Designing an antibody against a Staphylococcus aureus DUF1433 protein

The target was a DUF1433 domain-containing protein from Staphylococcus aureus. Its site consisted mainly of strands and loops, with a hydrophobic proline and methionine set among charged and polar residues. Nothing here was measured experimentally; all structures and binding effects were computational predictions.

Target sequence: MIILILILGGIFLKMKYDEKKYYDEQKERITIYMKYNVKGYKNISFANFKENPMDGYSISGYINNDKKLSFTAGIRSVDDFQFDTDISYTDELGRKFNKNPKSVSEIKKEQNTSNK

Starting antibody Fv: VH: EVQLQESGPSLVKPSQTLSLTCSVTGDSVTRYSWSWIRKFPGNKLEYMGYIDKYGDTDYHPSLKSRISITRDTSKNQYYLQLNSVTTEDTATYYCASLSKGVWGAGTTVTVSS VL: DIVLTQSPATLSVTPGDSVSLSCRASQSIETKLHWYQQKSHESPRLLIKYARVPLSGIPSRFSGSGSGTDFTLSINSVETEDFGMYFCQQSDDWTYTFGGGTKLEIK

In silico complex, binder last:
Amino acid sequence: MIILILILGGIFLKMKYDEKKYYDEQKERITIYMKYNVKGYKNISFANFKENPMDGYSISGYINNDKKLSFTAGIRSVDDFQFDTDISYTDELGRKFNKNPKSVSEIKKEQNTSNK
Amino acid sequence: EVQLQESGPSLVKPSQTLSLTCSVTGDSVTRYSWSWIRKFPGNKLEYMGYIDKYGDTDYHPSLKSRISITRDTSKNQYYLQLNSVTTEDTATYYCASLSKGVWGAGTTVTVSS
Amino acid sequence: DIVLTQSPATLSVTPGDSVSLSCRASQSIETKLHWYQQKSHESPRLLIKYARVPLSGIPSRFSGSGSGTDFTLSINSVETEDFGMYFCQQSDDWTYTFGGGTKLEIK
């Protein structure tokens, strides 16, 4: 009884750690995206992590301590469940985007090339 | 291997509350987002809303004032409650996991006095 | 709300014909469009995800194309089992709107 409870508890804690790690990885990818693509970027705050009923997950938040600069990032199967470029935002945030935003995959490719 | 089955009344009177149950087998109701979709006479489909694996919900704006989606993890079921129904709510109601592409067989509900 | 307009409303064809079904969105939804088949007395079946990606087990005669506002479901050499309703659905926003459907029927 006690040993089985401890094993199940360990499995549950491992699952929570992996979920948090995955969530933190996506937050980092969204942060990279905002830094590269948004004029006047200062900081980012994350709000909700939700499963998308059709596919994958979404993460919402806002930048610059200003909830009028809000976004929702989509993490999709077609992007191998890693945030890449699927994002919606308020009109005010949209006006701060560069004209041709780069995906996280493009940004990371440029960073890796620069580090060589 | 995930299977879904709707159950509930086939006839509901106007102004009453429509209550449907979706029984989930083959996996846990806490694992995916679970949706309700309805098909009106004339073959028009309407997405009604969902409950996610954390128990959070979102609803279609046209239904937001009278819809509720809930779950019971111990029974492995989730539920639709639609208040103040009219004859315009006559439809076939489906429970589904859209991400798994799995739908129930549907249950037809007629709203009539 | 994002409106999906499907055309034609009805397609009457002979088995062996090839057909194209249209879905047009009221605003750009990128590739966030999905195609369903619903046969008589059956639940809807997801065929194509993200405009172009068939689900596992979908016959190769089904294919999807398009992006932005204009999307097409193509069926090469229609088989008798393909008759029924076809719906498009968007996932660009949380309303998950469906199109009005196209009925594929035997001529």

Residues are numbered sequentially along each chain, not by an antibody scheme. At the start, heavy-chain S33 and Y50 and light-chain Y96 lay against target P53, while heavy-chain L98 and several light-chain residues surrounded target M54. Each mutant was made from, and compared with, the best design so far, called the incumbent.

1. Heavy-chain Y32R and S33Y, combined with light-chain K49V and Y50I, ranked worse than the start. No reliable pose emerged. Originally, heavy-chain S33 had hydrogen-bonded to target E51, and light-chain K49 and Y50 had made polar contacts with target D55. Removing these partners of acidic residues may have hurt, but no single mutation could be blamed.

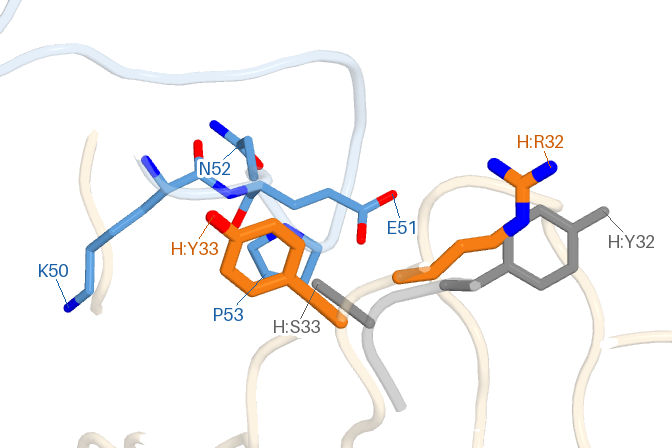
Heavy-chain S33Y and Y32R are overlaid on the earlier pose, with old side chains gray, new ones orange, and target K50, E51, N52 and P53 blue. The close-ups each come from a single predicted structure, whose polar contacts are dashed; a bond that most other predictions lack is treated as absent in the text.

2. Light-chain Y50D underperformed in silico. The tyrosine had hydrogen-bonded to target D55 and rested against D55, R76 and V78, whereas the mutant could not be placed with confidence. Aspartate probably sacrificed that packing while bringing a negative charge toward target D55.

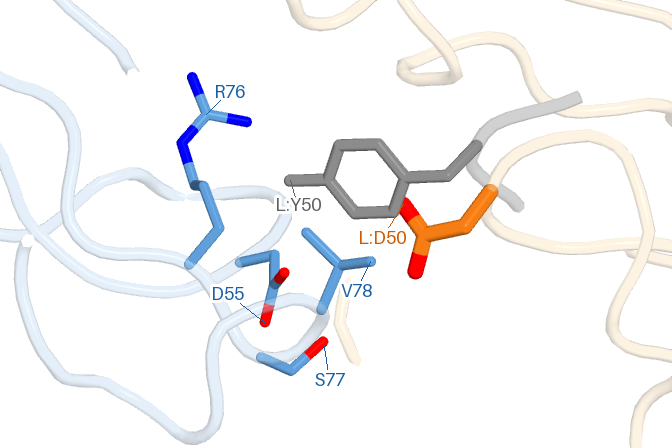
Light-chain Y50D is shown with target D55, R76, S77 and V78.

3. Heavy-chain Y32P left predicted binding about the same, so the starting design remained the incumbent. Tyrosine and proline each only grazed target E51, suggesting that this side chain contributed little to the interface.

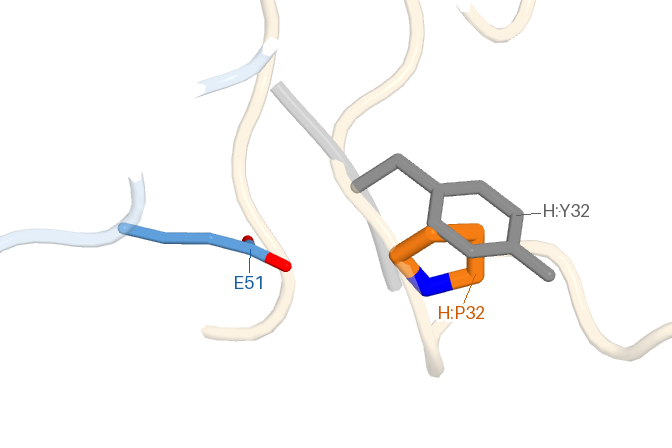
Heavy-chain Y32P is shown beside target E51.

4. Light-chain E30F brought a predicted gain and was carried forward. The glutamate, in CDR-L1, had sat near the similarly charged target D86; phenylalanine instead lay against target S88 and Y89. Relief of repulsion and added packing plausibly both helped. Elsewhere, light-chain D92 gained a hydrogen bond to target S88, and heavy-chain S33 lost its backbone hydrogen bond to target E51.

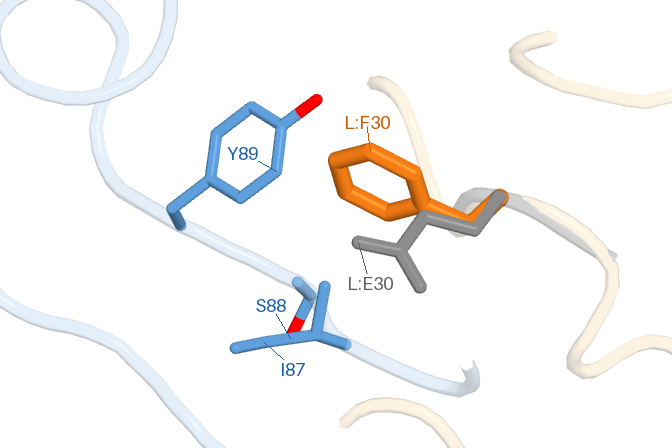
Light-chain E30F is shown with target I87, S88 and Y89, the old binder overlaid on the new pose.

5. With light-chain H34L, predicted binding was weaker. Both residues touched target M54, but the neighbours rearranged: light-chain L46 and K49 lost contact with that methionine, while light-chain Y96 gained it and light-chain S91 formed a backbone hydrogen bond to target N52. Histidine may have organized the pocket better than the more hydrophobic leucine.

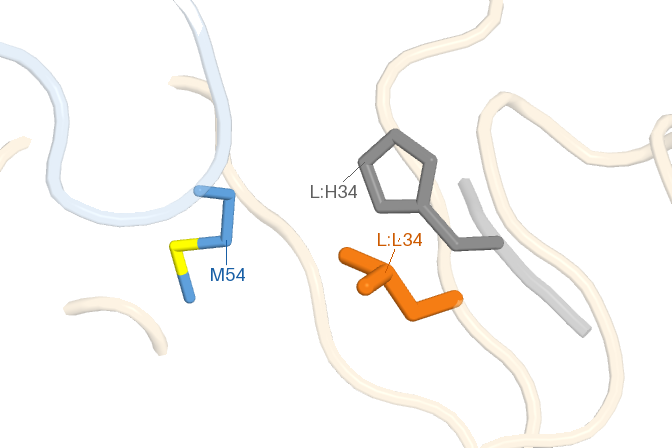
Light-chain H34L is shown beside target M54.

6. Light-chain Y50I ranked worse than the incumbent. Isoleucine touched target V78 but gave up the tyrosine's hydrogen bond to target D55 and its packing against D55 and R76. Light-chain K32 also ended up near the positive target R76, and light-chain K49 lost contact with target M54. Together with the aspartate result, this suggested that the position needed a large ring with a polar tip.

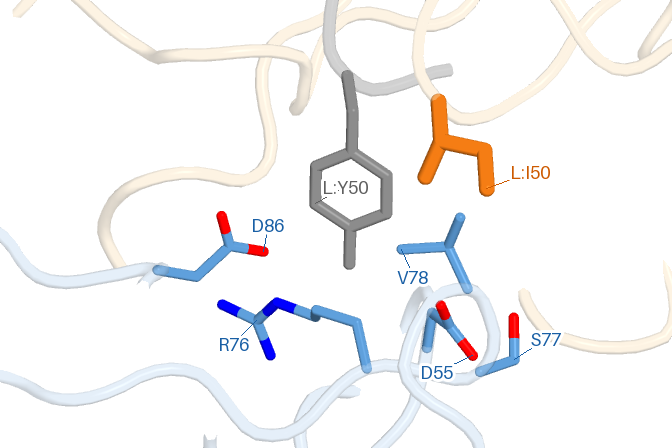
Light-chain Y50I is shown with target D55, R76, V78 and D86.

7. Heavy-chain K53R made no clear difference to the ranking and was not kept. Lysine had contacted target E51 through packing and a backbone hydrogen bond, and had hydrogen-bonded to target Y57. Arginine replaced these with a salt bridge to target E51, apparently an even trade.

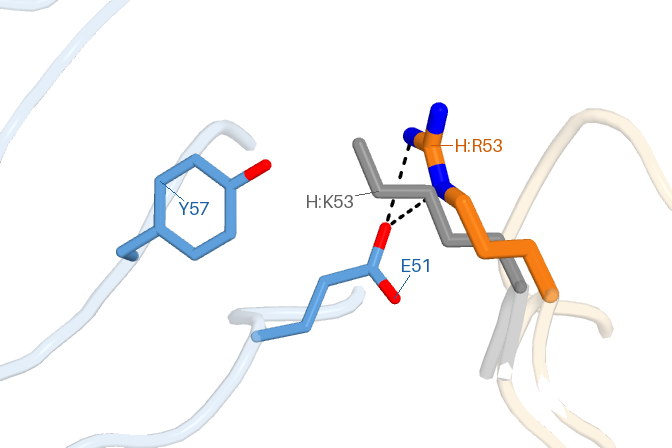
Heavy-chain K53R is shown with target E51 and Y57.

8. Heavy-chain L98Y caused a large predicted loss. The leucine, in CDR-H3, had pressed against target M54, and the mutant had no dependable pose. A bulkier, more polar ring may have fitted poorly beside the methionine.

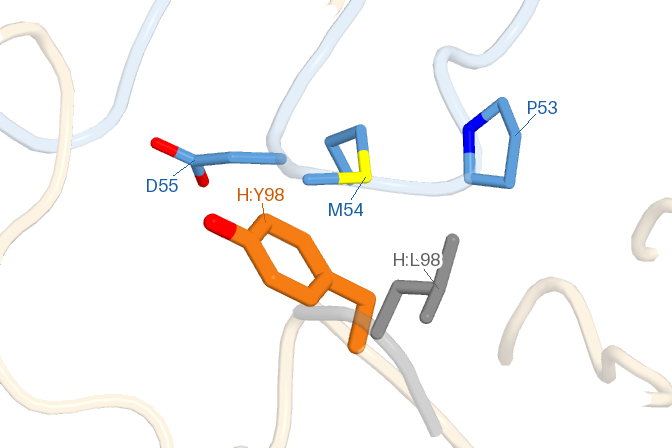
Heavy-chain L98Y is shown with target P53, M54 and D55.

9. A mutant carrying heavy-chain Y50F and D52A with light-chain S91P and Y96K was far less likely to bind, by the model. Its placement was uncertain. In the incumbent, heavy-chain Y50 and light-chain Y96 had flanked target P53, hydrogen-bonding to the target's E51 backbone and N52, respectively, while light-chain S91 touched target M54. Disturbing this arrangement probably outweighed any relief from removing the charge of heavy-chain D52 near target E51, though the effects could not be separated.

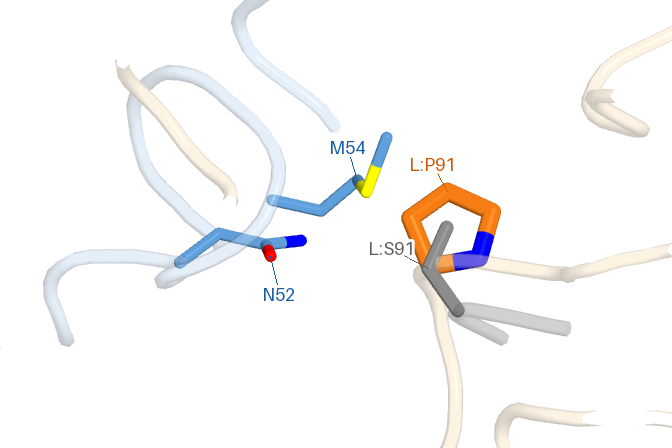
Light-chain S91P is overlaid on the earlier pose, with target N52 and M54.

10. Light-chain D92M outperformed the incumbent in silico and joined light-chain E30F in the design. At this CDR-L3 position, a hydrogen bond to target S88 gave way to packing against the same residue. A flexible, uncharged side chain is generally easier to bury than a carboxylate, which may explain the gain.

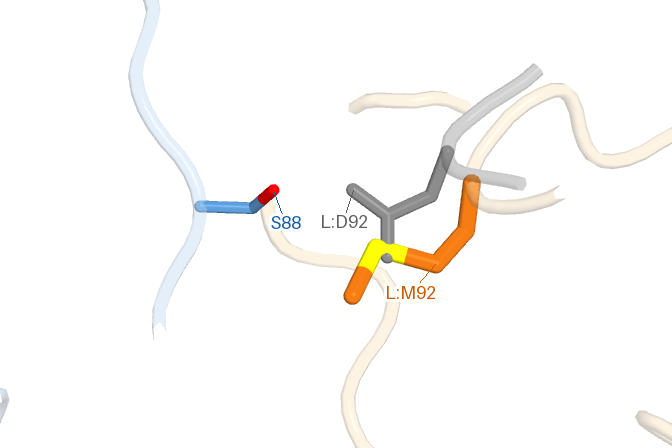
Light-chain D92M is shown beside target S88.

11. Light-chain K32Q weakened predicted binding. Lysine's salt bridge with target D86 was replaced by hydrogen bonds and packing with target R76 and D86. The pose also shifted, moving light-chain F30 from target S88 and Y89 to T85. The new contacts apparently did not make up for those surrendered.

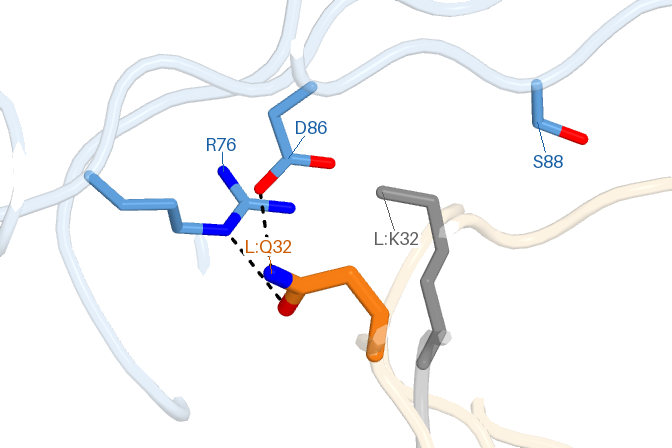
Light-chain K32Q is shown with target R76, D86 and S88.

12. Heavy-chain D52N and G101N, together with light-chain S28Y and K32D, ranked far better, and all four were carried forward. Heavy-chain N52 hydrogen-bonded to and lay against target E51, where aspartate had posed a likely repulsion. Light-chain Y28 reached target Y89 and made backbone hydrogen bonds with target S88 and Y89, whereas serine had made no lasting contact. Light-chain D32 formed a salt bridge with target R76 but remained near the lysine's former partner, the acidic target D86. Heavy-chain position 101 made no stable contact before or after. The pose shifted, bringing light-chain F30 to target T85, light-chain Q27 to target S88, and heavy-chain S99 from target P53 to M54. No mutation could be credited alone.

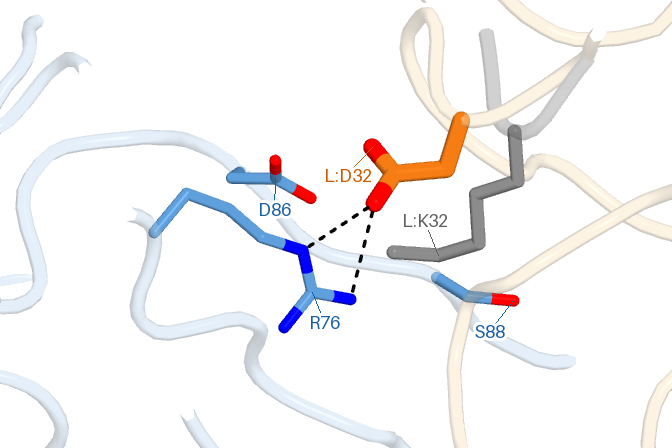
Light-chain K32D is shown with target R76, D86 and S88.

13. Predicted binding was far weaker with light-chain M92L. Methionine had lain against target T72, I87 and S88, with backbone hydrogen bonds to target S58 and R76. Leucine picked up target D86 but lost T72 and S58. Hydrogen bonds from heavy-chain N52 to target E51 and from light-chain Q27 to target S88 also disappeared. Methionine's longer, unbranched shape therefore seemed to matter beyond its hydrophobicity.

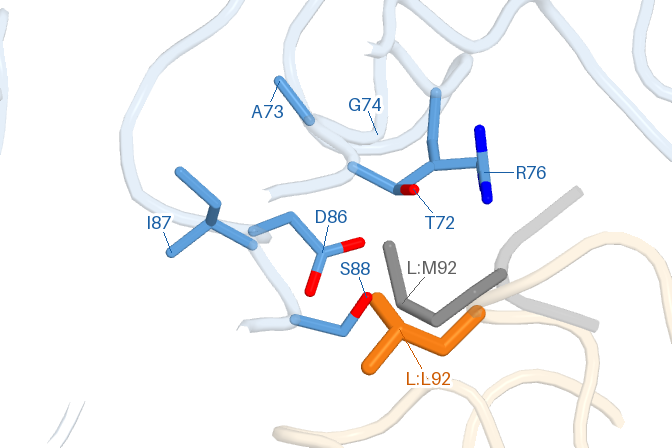
Light-chain M92L is shown with target T72, R76, D86, I87 and S88.

14. Heavy-chain L98Y, now made on the newer incumbent, gave a predicted loss. This time the tyrosine contacted target M54, as leucine had. Heavy-chain S99 lost its contact with that methionine, although light-chain M92 gained one with target A73. Both attempts suggested that leucine fitted this space better.

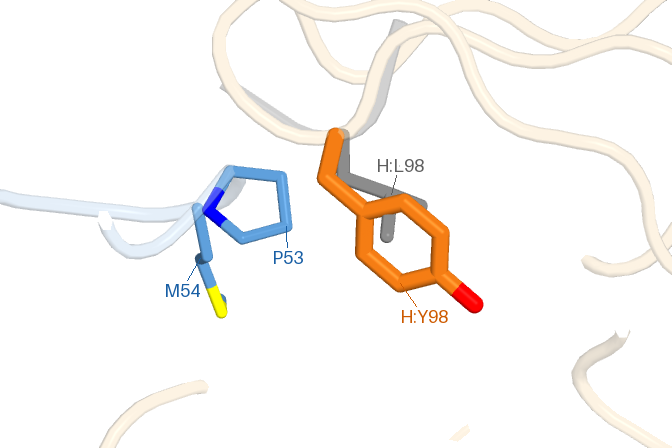
Heavy-chain L98Y is shown with target P53 and M54.

15. Light-chain F30I underperformed in silico by a wide margin. Both side chains rested on target T85 and D86, so the contacts did not explain the loss. A flat ring may have covered this surface better than a branched side chain.

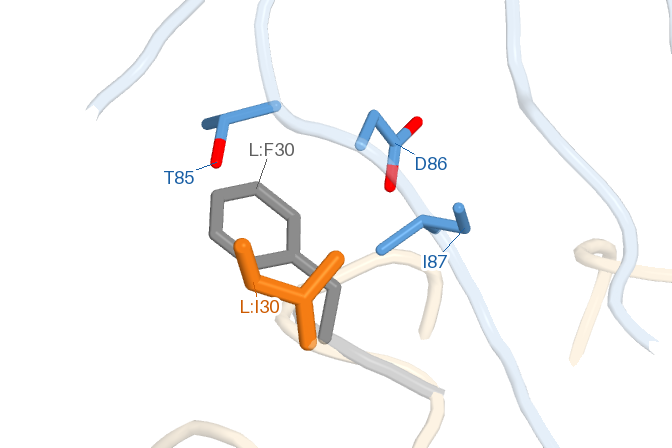
Light-chain F30I is shown with target T85, D86 and I87.

The best design was mutant 12, carrying heavy-chain D52N and G101N and light-chain S28Y, E30F, K32D and D92M. It ranked far better than the start, and its interface was predicted with confidence.

Final antibody Fv: VH: EVQLQESGPSLVKPSQTLSLTCSVTGDSVTRYSWSWIRKFPGNKLEYMGYINKYGDTDYHPSLKSRISITRDTSKNQYYLQLNSVTTEDTATYYCASLSKNVWGAGTTVTVSS VL: DIVLTQSPATLSVTPGDSVSLSCRASQYIFTDLHWYQQKSHESPRLLIKYARVPLSGIPSRFSGSGSGTDFTLSINSVETEDFGMYFCQQSMDWTYTFGGGTKLEIK

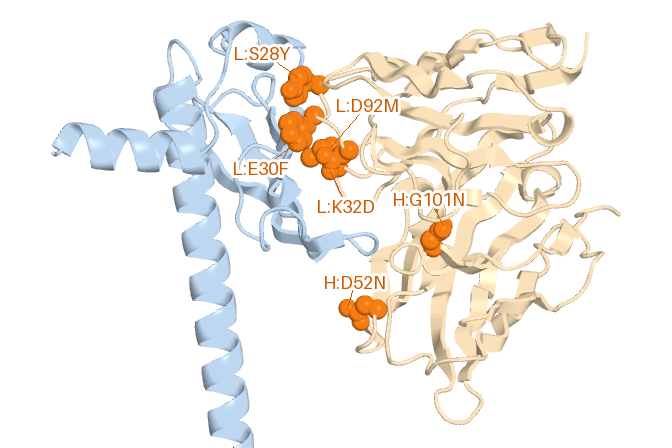
The whole final complex is shown with the target pale blue, the binder pale orange, and side chains that differ from the start as orange spheres.

Overall, the predictions favored a close fit around target P53 and M54, with leucine at heavy-chain 98, histidine at light-chain 34, and tyrosines retained at heavy-chain 50 and light-chain 96. Beside target D55 and R76, they preferred tyrosine at light-chain 50 to aspartate or isoleucine. Along target T85 to Y89, the clearest preferences were phenylalanine at light-chain 30 and methionine at light-chain 92. A neutral amide at heavy-chain 52 facing target E51, tyrosine at light-chain 28 against target Y89, and aspartate at light-chain 32 paired with target R76 were supported only as part of a group. The changes to avoid, by the model, were acidic or branched aliphatic residues at light-chain 30, 50 and 92, glutamine alone at light-chain 32, and a bulky ring at heavy-chain 98.